# Reading a nanobody interface, mutation by mutation

The target is an EthD domain-containing protein from Pseudomonadota: MLKLVAVWSAPKPEDREAFETAYANVHAPLARALPNLTSLETILVAEGLEGAEAGAYRFAIMTWPDKAALERDEQTPEWLALRADAGGMIERFGVTLVSSIGHDG

The starting binder is a 118-residue nanobody: EVQLVESGGGVVQPGGSLRLSCAASGFTISDSITAWYRQAAGIERELIASIYGNGFLYYVDSVKGRFTISRDNSENTMYLQMNSLRAEDTGLYYCARFDLRARGFAYWGQGTLVTVSS

Computed backbone of the complex, before any changes:
């Protein structure tokens, strides 16, 4: 299985509700709409391990059967909309998004 | 022309059940992203459940295990089965269709009222 792991930094505390609304109503639906995606997991970070500072605000884990399936999705209007929405959220909320592609380990 | 018509709302006691319907016209529901929103008085609409063409389902945490979204493609109709209803489920329930170009839920029905009271 091929996986994409996206890591979001935290928006300002006063922007958290707006970020969550945009994520739930627009961003996550766009990700789920990808024709060849087989799994989406979304994680809201609660705390750091053993009292440490949490390193992120949200994770998304997206799974495809193989790289060819991801490459087909990269050619879809759904993908373009998802990427544009990610850019809009980065600008609107002043957050970072780091995405890495890997395999089952 | 895209149209969504909700029905099935009513008054029910806590712990009771209702089944909502969303009859769709002007588009094929099985090829679309459609969802149920609810709106309590004085509050913005909340996404509570959605169903996707690729088979994904989504539920907000407050309804997981109690609500089930489904569709009947031959009737072009989406459903929401609501079990174990609580007072906080009271509100106006809308069905909605996602529009990729608008990047959001852009087509809405008129809503059906659900009142959970003793």
């Amino acid at each position: 299985m091929l996986k994409l792991v996206a890591v979001w930094s935290a928006p300002k505390p006063e922007d958290r509700e707006a970020f969550e609304t945009a994520y739930a109503n627009v961003h996550a639906p766009l990700a789920r709409a990808l024709p060849n995606l087989t799994s989406l997991e979304t994680i809201l970070v609660a705390e750091g391990l053993e009292g440490a500072e949490a390193g992120a605000y949200r994770f998304a884990i997206m799974t495809w059967p193989d790289k060819a399936a991801l490459e087909r999705d990269e050619q879809t209007p759904e993908w373009l909309a998802l990427r544009a929405d990610a850019g809009g959220m980065i600008e609107r909320f002043g957050v970072t998004l780091v995405s890495s592609i890997g395999h089952d380990g | 022309e895209v149209q969504l018509v909700e029905s099935g709302g009513g008054v029910v006691q806590p712990g009771g059940s209702l089944r909502l319907s969303c009859a769709a016209s002007g588009f094929t529901i099985s090829d679309s992203i459609t969802a149920w929103y609810r709106q309590a008085a004085g509050i913005e609409r909340e996404l509570i459940a959605s169903i996707y063409g690729n088979g994904f389902l989504y539920y907000v945490d407050s309804v997981k295990g109690r609500f089930t979204i489904s569709r009947d493609n031959s009737e072009n109709t989406m459903y929401l089965q609501m079990n174990s209803l609580r007072a906080e489920d009271t509100g106006l329930y809308y069905c909605a269709r996602f529009d990729l170009r608008a990047r959001g839920f852009a087509y809405w029905g008129q809503g059906t009222l659900v009142t959970v009271s003793s």

The site centres on a target helix carrying N25, P29, L30, R32 and A33. It extends through a loop at L34 to L37 into a strand at T38 and S39, and also takes in a helical stretch running from P77 to D85. Numbering is sequential along each chain and follows no antibody scheme.

The binder's CDR1 rests I33 against target A33, while CDR2 gathers Y52, N54, F56 and Y58 around target R32. In CDR3, F98 and F105 meet target P29, and L100 reaches the other helical stretch. Framework residue Y37 hydrogen-bonds to target N25.

Each round mutates the best design so far, called the baseline. All structures and binding changes here are computed by a model, not measured.

## 1. Y52L/F56T

How does Y52L/F56T affect the predicted favourability of binding? It goes down sharply.

In the baseline's CDR2, Y52 lies against target P29 and R32, and F56 covers target R32, L37, T38 and S39. The variant cannot be placed reliably on the target. Losing both aromatic rings may remove too much packing surface, though neither mutation can be blamed alone.

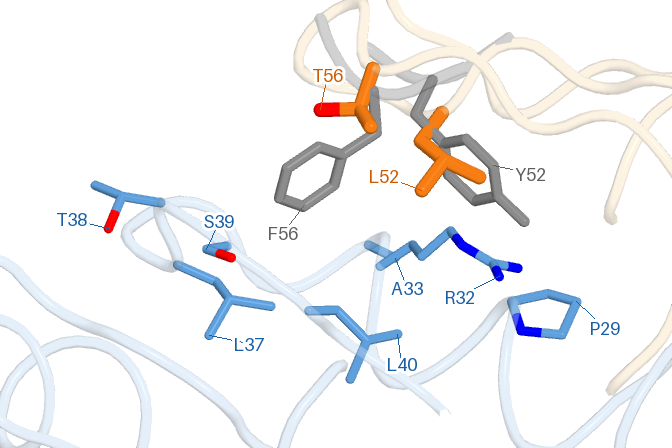
Y52L/F56T is overlaid on the baseline pose, with old side chains in gray, new ones in orange, and target residues including P29, R32 and L37 in blue. Here and below, any dashes link polar atoms that lie close in one sampled model; a bond that most other predictions lack is treated as absent in the text.

## 2. A102R

What's the likely effect of A102R? A gain in predicted binding, and the variant becomes the baseline.

Neither alanine nor arginine at this CDR3 position holds a lasting contact with the target, so direct contacts don't explain the gain. An effect on the loop's shape or charge is possible.

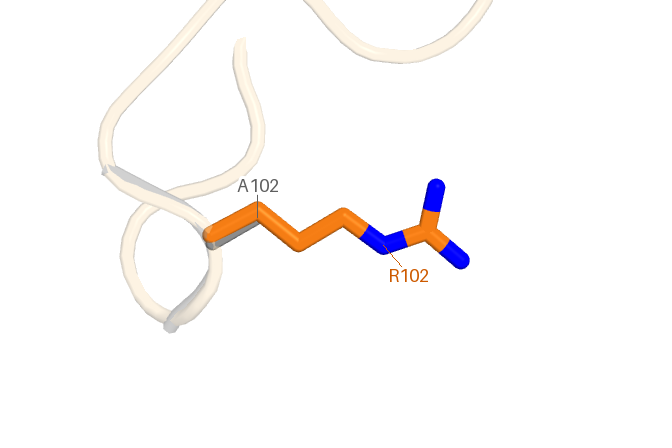
A102R is shown with no target residue close enough to draw.

## 3. L100F/R103P

True or false: with L100F/R103P, the binder is predicted to bind less well than the baseline. True, and by a wide margin.

In the baseline, these CDR3 residues share a patch: L100 touches target P77, E78 and A81, and R103 touches target L30 and A81. The variant has no dependable pose. Phenylalanine adds bulk and proline restricts the backbone, so either could disturb the fit.

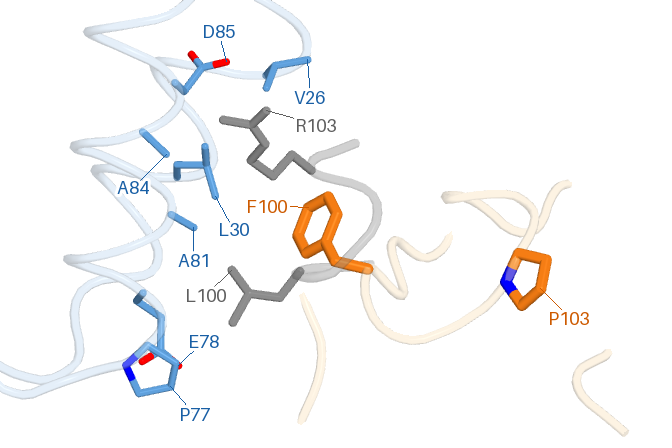
L100F/R103P is overlaid on the baseline pose beside target L30, P77, E78 and A81.

## 4. Y52A/R101E

What happens to the computed favourability of binding with Y52A/R101E? It goes up, and both mutations join A102R in the baseline.

Binder Y52 leans on target P29 and R32, whereas A52 only grazes R32. Position 101, in CDR3, has no persistent contact with either side chain. Elsewhere, binder I33 picks up target P29 and binder F56 picks up target L40. Binder Y37 stops packing against target N25, and binder N54 loses its hydrogen bond to the target's R32 backbone.

Removing the tyrosine may let its neighbours settle differently, but the charge reversal at 101 could matter too, and this round cannot separate them.

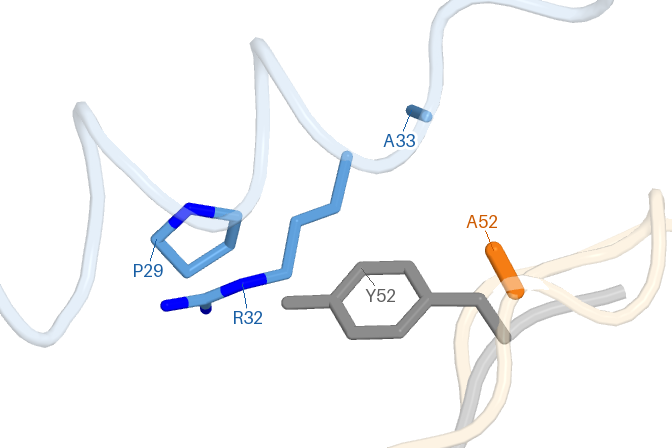
Y52A is shown beside target P29, R32 and A33.

## 5. L100R

What is L100R likely to do? It brings a large loss in predicted binding.

Binder L100 sits against target P77, E78 and A81. Arginine could in principle pair with E78, yet no convincing complex emerges. The proline, alanine and glutamate's carbon stem probably form a nonpolar surface that suits leucine better than a long, charged side chain.

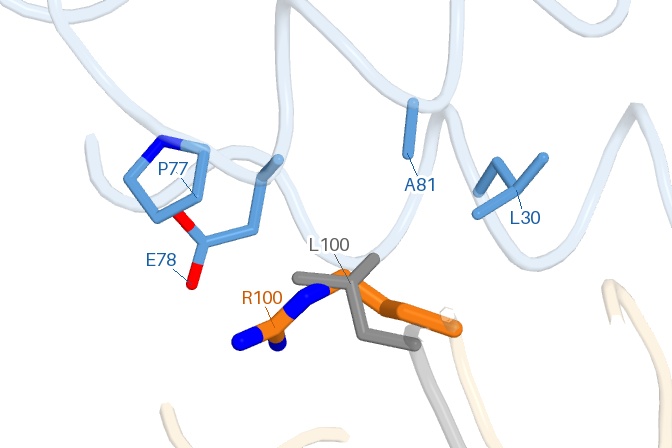
L100R is shown with target L30, P77, E78 and A81.

## 6. L100W

True or false: L100W weakens modelled binding relative to the baseline. True, it weakens greatly.

Tryptophan keeps the position hydrophobic, but leucine's fit against target P77, E78 and A81 gives way to an uncertain pose. Hydrophobicity alone seems insufficient, and the broad indole ring may be too large here.

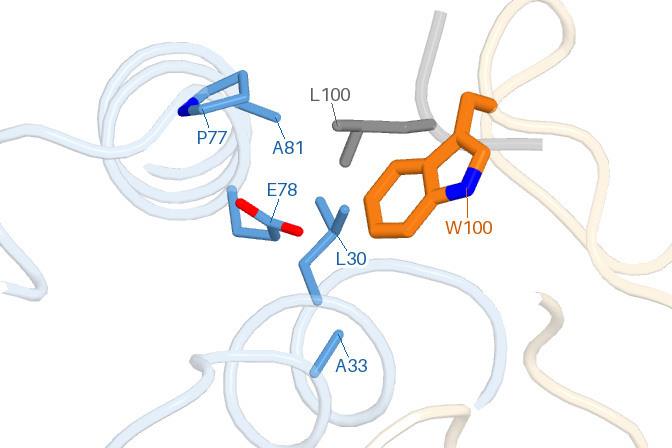
L100W is shown among target L30, A33, P77, E78 and A81.

## 7. T34M/Y58E

How does the predicted favourability of binding respond to T34M/Y58E? It falls steeply.

Binder position 34, in CDR1, makes no stable target contact before or after. In CDR2, Y58 packs against target R32, and E58 keeps that contact while adding a salt bridge, so the contacts alone don't explain the loss. An exposed salt bridge may be poor compensation for an aromatic ring, or methionine may disturb the nanobody internally.

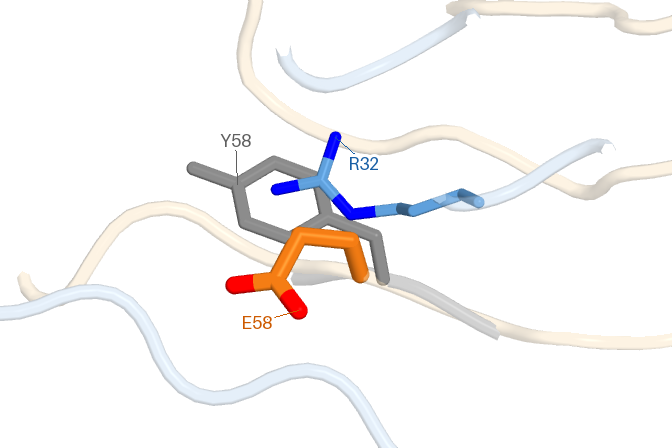
Y58E is shown next to target R32.

## 8. Y58W/L100F

What's the likely result of Y58W/L100F? A loss in predicted binding.

Binder W58 lies against target R32, as the tyrosine does. Binder F100 keeps target E78 but trades P77 and A81 for L30, while binder Y37 regains its packing with target N25. The ring at 100 may fit leucine's spot poorly, although W58 could share responsibility.

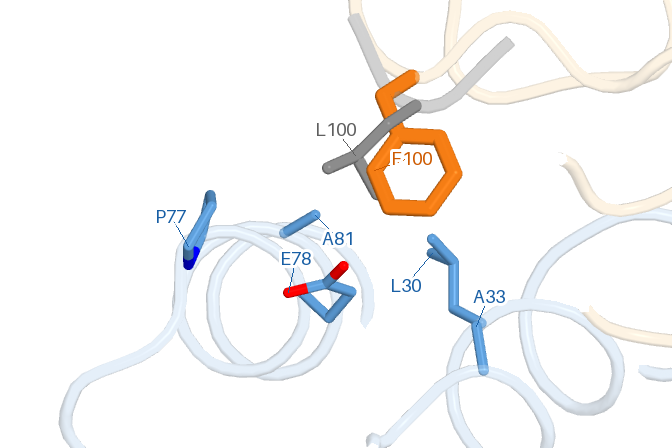
L100F is shown with target L30, P77, E78 and A81.

## 9. N54Q

True or false: with N54Q, predicted binding falls short of the baseline. True, far short.

In the baseline's CDR2, N54 hydrogen-bonds to the backbone of target L34 and P35. Glutamine offers the same amide one carbon farther out, yet the model finds no reliable placement. Hydrogen bonds depend closely on distance and angle, so the extra reach probably spoils the match to this loop.

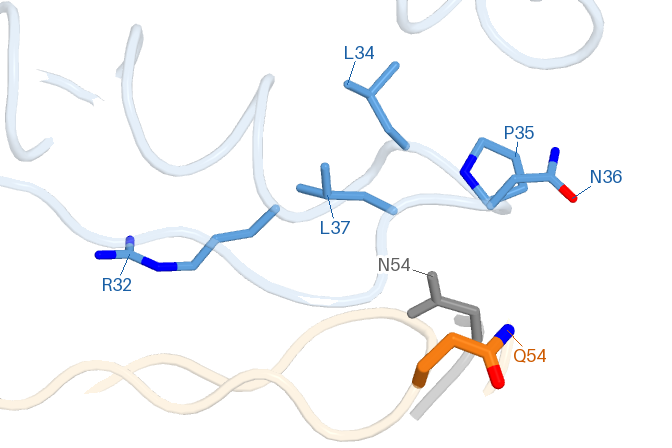
N54Q is shown beside target R32, L34, P35 and L37.

## 10. I33F

How is the computed favourability of binding affected by I33F? It drops a long way.

Binder I33 contacts target P29 and A33. Phenylalanine keeps both and adds R32, so lost contacts cannot be the cause. Perhaps a flat ring fits this helix face less comfortably than compact, branched isoleucine. Touching more of the target need not mean fitting it better.

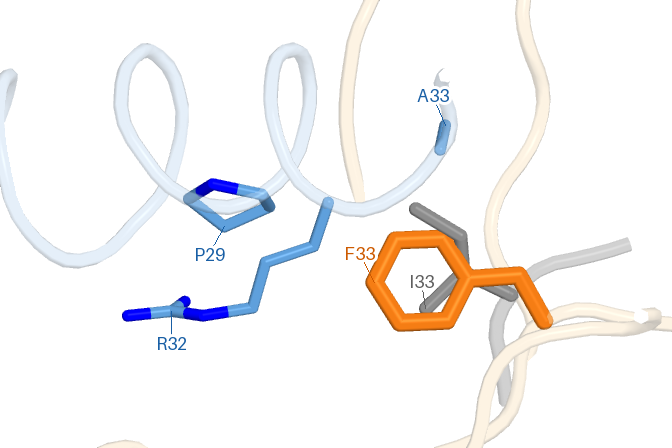
I33F is shown against target P29, R32 and A33.

## 11. I33P/R103L

What should we expect from I33P/R103L? A large loss in modelled binding.

Binder P33 keeps target A33 but lets go of P29. Binder R103 rests on target A84 and D85 in this baseline, whereas L103 touches L30 instead. Binder F56 also loses target T38, and binder L100 loses target A81.

Packing thins across the site. Proline may reshape CDR1, and leucine removes a positive charge near the target's acidic D85, but their effects are not separated.

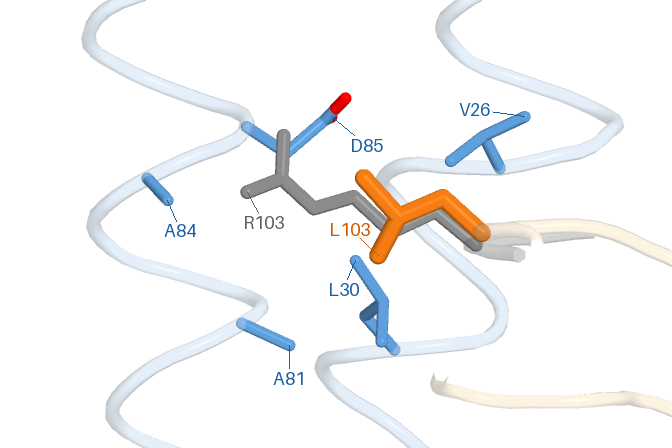
R103L is shown with target L30, A81, A84 and D85.

## 12. R103P

True or false: R103P alone is expected to bind less well than the baseline. True, much less well.

Arginine's contacts with target A84 and D85 give way to a complex the model cannot settle. Proline, like leucine, lacks arginine's reach and charge, and it may also bend CDR3. This suggests R103P contributes to the loss in round 3, although that baseline differs.

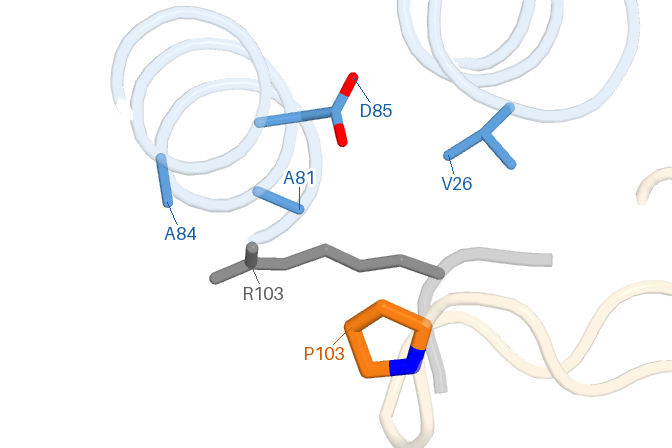
R103P is overlaid on the baseline pose near target V26, A81, A84 and D85.

## 13. Y58E/F105Y

Which way does Y58E/F105Y move the predicted favourability of binding? Strongly downward.

Binder Y58 covers target R32, and binder F105 sits on target P29. With both replaced, there is no trustworthy pose. The new hydroxyl at 105 might be awkward beside a nonpolar proline, but with Y58E also present, F105Y cannot be judged on its own.

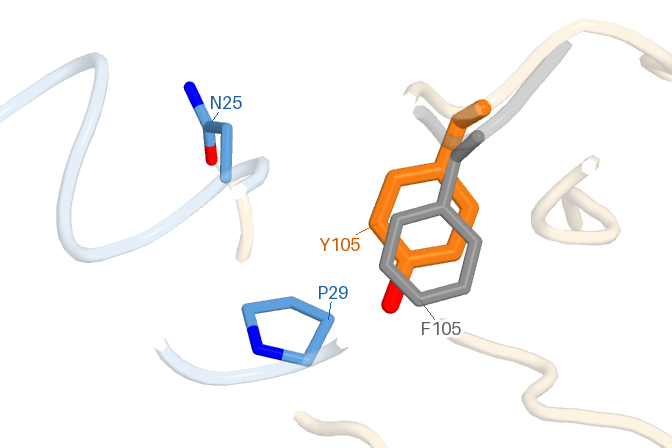
F105Y is shown beside target N25 and P29.

## 14. N54V/Y58L

What's the likely effect of N54V/Y58L? A heavy loss in predicted binding.

Valine's side chain cannot make the hydrogen bonds that binder N54 offers the target backbone at L34 and P35. Leucine lacks the ring that binder Y58 lays against target R32. Either change could explain why the variant finds no well-defined position on the target.

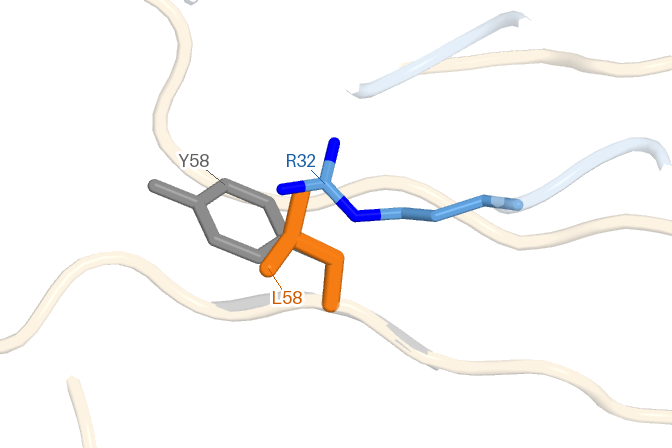
Y58L is overlaid on the baseline pose next to target R32.

## 15. I33W

True or false: with I33W, computed binding no longer matches the baseline's. True, it is far weaker.

Isoleucine fits against target P29 and A33, while the tryptophan variant cannot be placed with confidence. Together with I33F, this suggests that binder position 33 has little room for an aromatic ring.

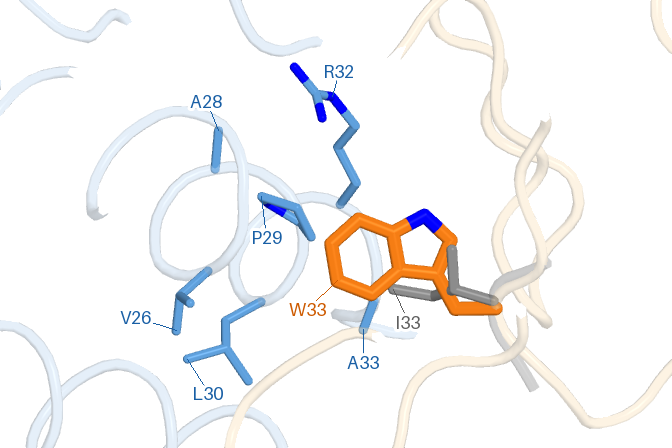
I33W is overlaid on the baseline pose with target P29, L30, R32 and A33.

## 16. Y58E

How does Y58E by itself affect the modelled favourability of binding? It goes down sharply.

Binder E58 still touches target R32, this time without the salt bridge of round 7, and binder R103 loses target A84. Y58E is thus enough to produce a loss like those in rounds 7 and 13. The target's arginine seems to favour an aromatic face here over an opposite charge, perhaps because glutamate is costly to pull out of water.

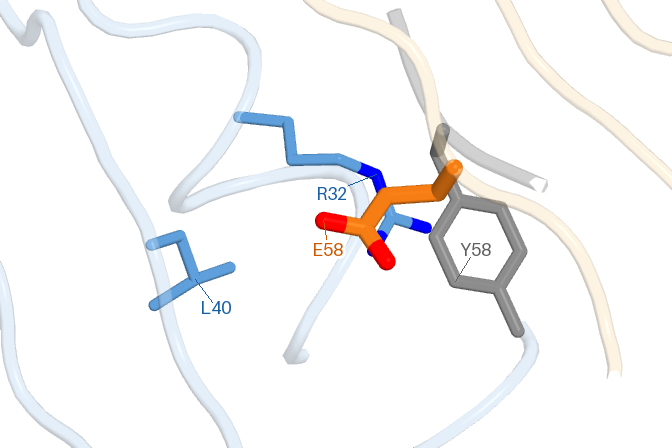
Y58E is shown with target R32 and L40.

## 17. F56L

What is F56L likely to do? It brings a gain in predicted binding and is carried into the baseline.

Binder F56 spans target L37, T38, S39 and L40. Leucine keeps L37 and T38, gives up S39 and L40, and reaches R32. Binder I33 and A52 now pack against target R32 too, and binder N54 recovers its hydrogen bond to that residue's backbone. The smaller hydrophobic side chain may let CDR1 and CDR2 close more snugly around the arginine.

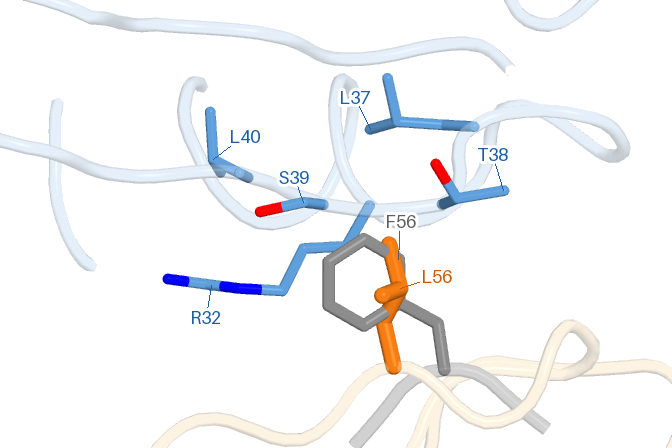
F56L is shown beside target R32, L37, T38, S39 and L40.

## 18. A52L

True or false: with A52L, the binder is predicted to bind less well than the baseline. True, far less well.

Binder A52 nestles against target R32, and leucine leaves the pose unresolved. Size alone is an incomplete explanation, since the starting design accommodates tyrosine here. Leucine's branched shape may be the difficulty, or the rearranged neighbours may now leave less room.

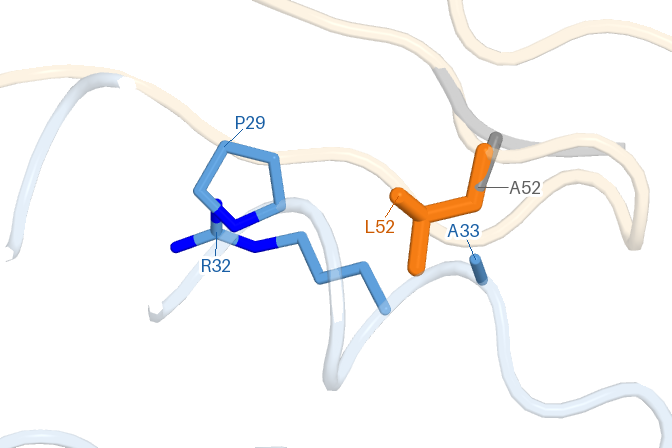
A52L is overlaid on the baseline pose near target P29, R32 and A33.

## The final design and what the target wants

The best design carries Y52A/F56L/R101E/A102R, from rounds 2, 4 and 17. It is predicted to bind far better than the start, with a confidently modelled interface.

Its sequence is: EVQLVESGGGVVQPGGSLRLSCAASGFTISDSITAWYRQAAGIERELIASIAGNGLLYYVDSVKGRFTISRDNSENTMYLQMNSLRAEDTGLYYCARFDLERRGFAYWGQGTLVTVSS

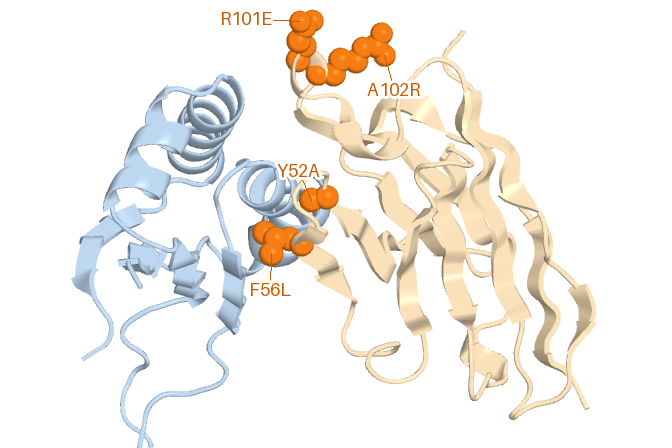
The final complex shows the target in pale blue and the binder in pale orange, with side chains that differ from the start as orange spheres.

The predictions favour a binder that closes around target R32. That means compact isoleucine at binder position 33, which also covers target P29 and A33, and tyrosine at 58. At binder position 56, leucine is preferred to phenylalanine against target R32, L37 and T38. Binder N54 appears to have the length needed to hydrogen-bond to the target backbone at R32 and L34. Alanine fits at 52, though its benefit is never separated from that of R101E.

In CDR3, the predictions favour leucine at 100 against target P77, E78 and A81, and arginine at 103 near target A84. Arginine at 102 helps for reasons the contacts don't reveal. Binder F98 and F105 supply nonpolar packing around target P29, and binder Y37 hydrogen-bonds to target N25, although none of these is varied alone.

The changes to avoid, by these predictions, are aromatic rings at binder position 33, leucine at 52, a longer amide at 54, glutamate at 58, arginine or tryptophan at 100, and proline at 103. Across this site, the model appears to reward a close match in shape more than added bulk or a tempting charge pair.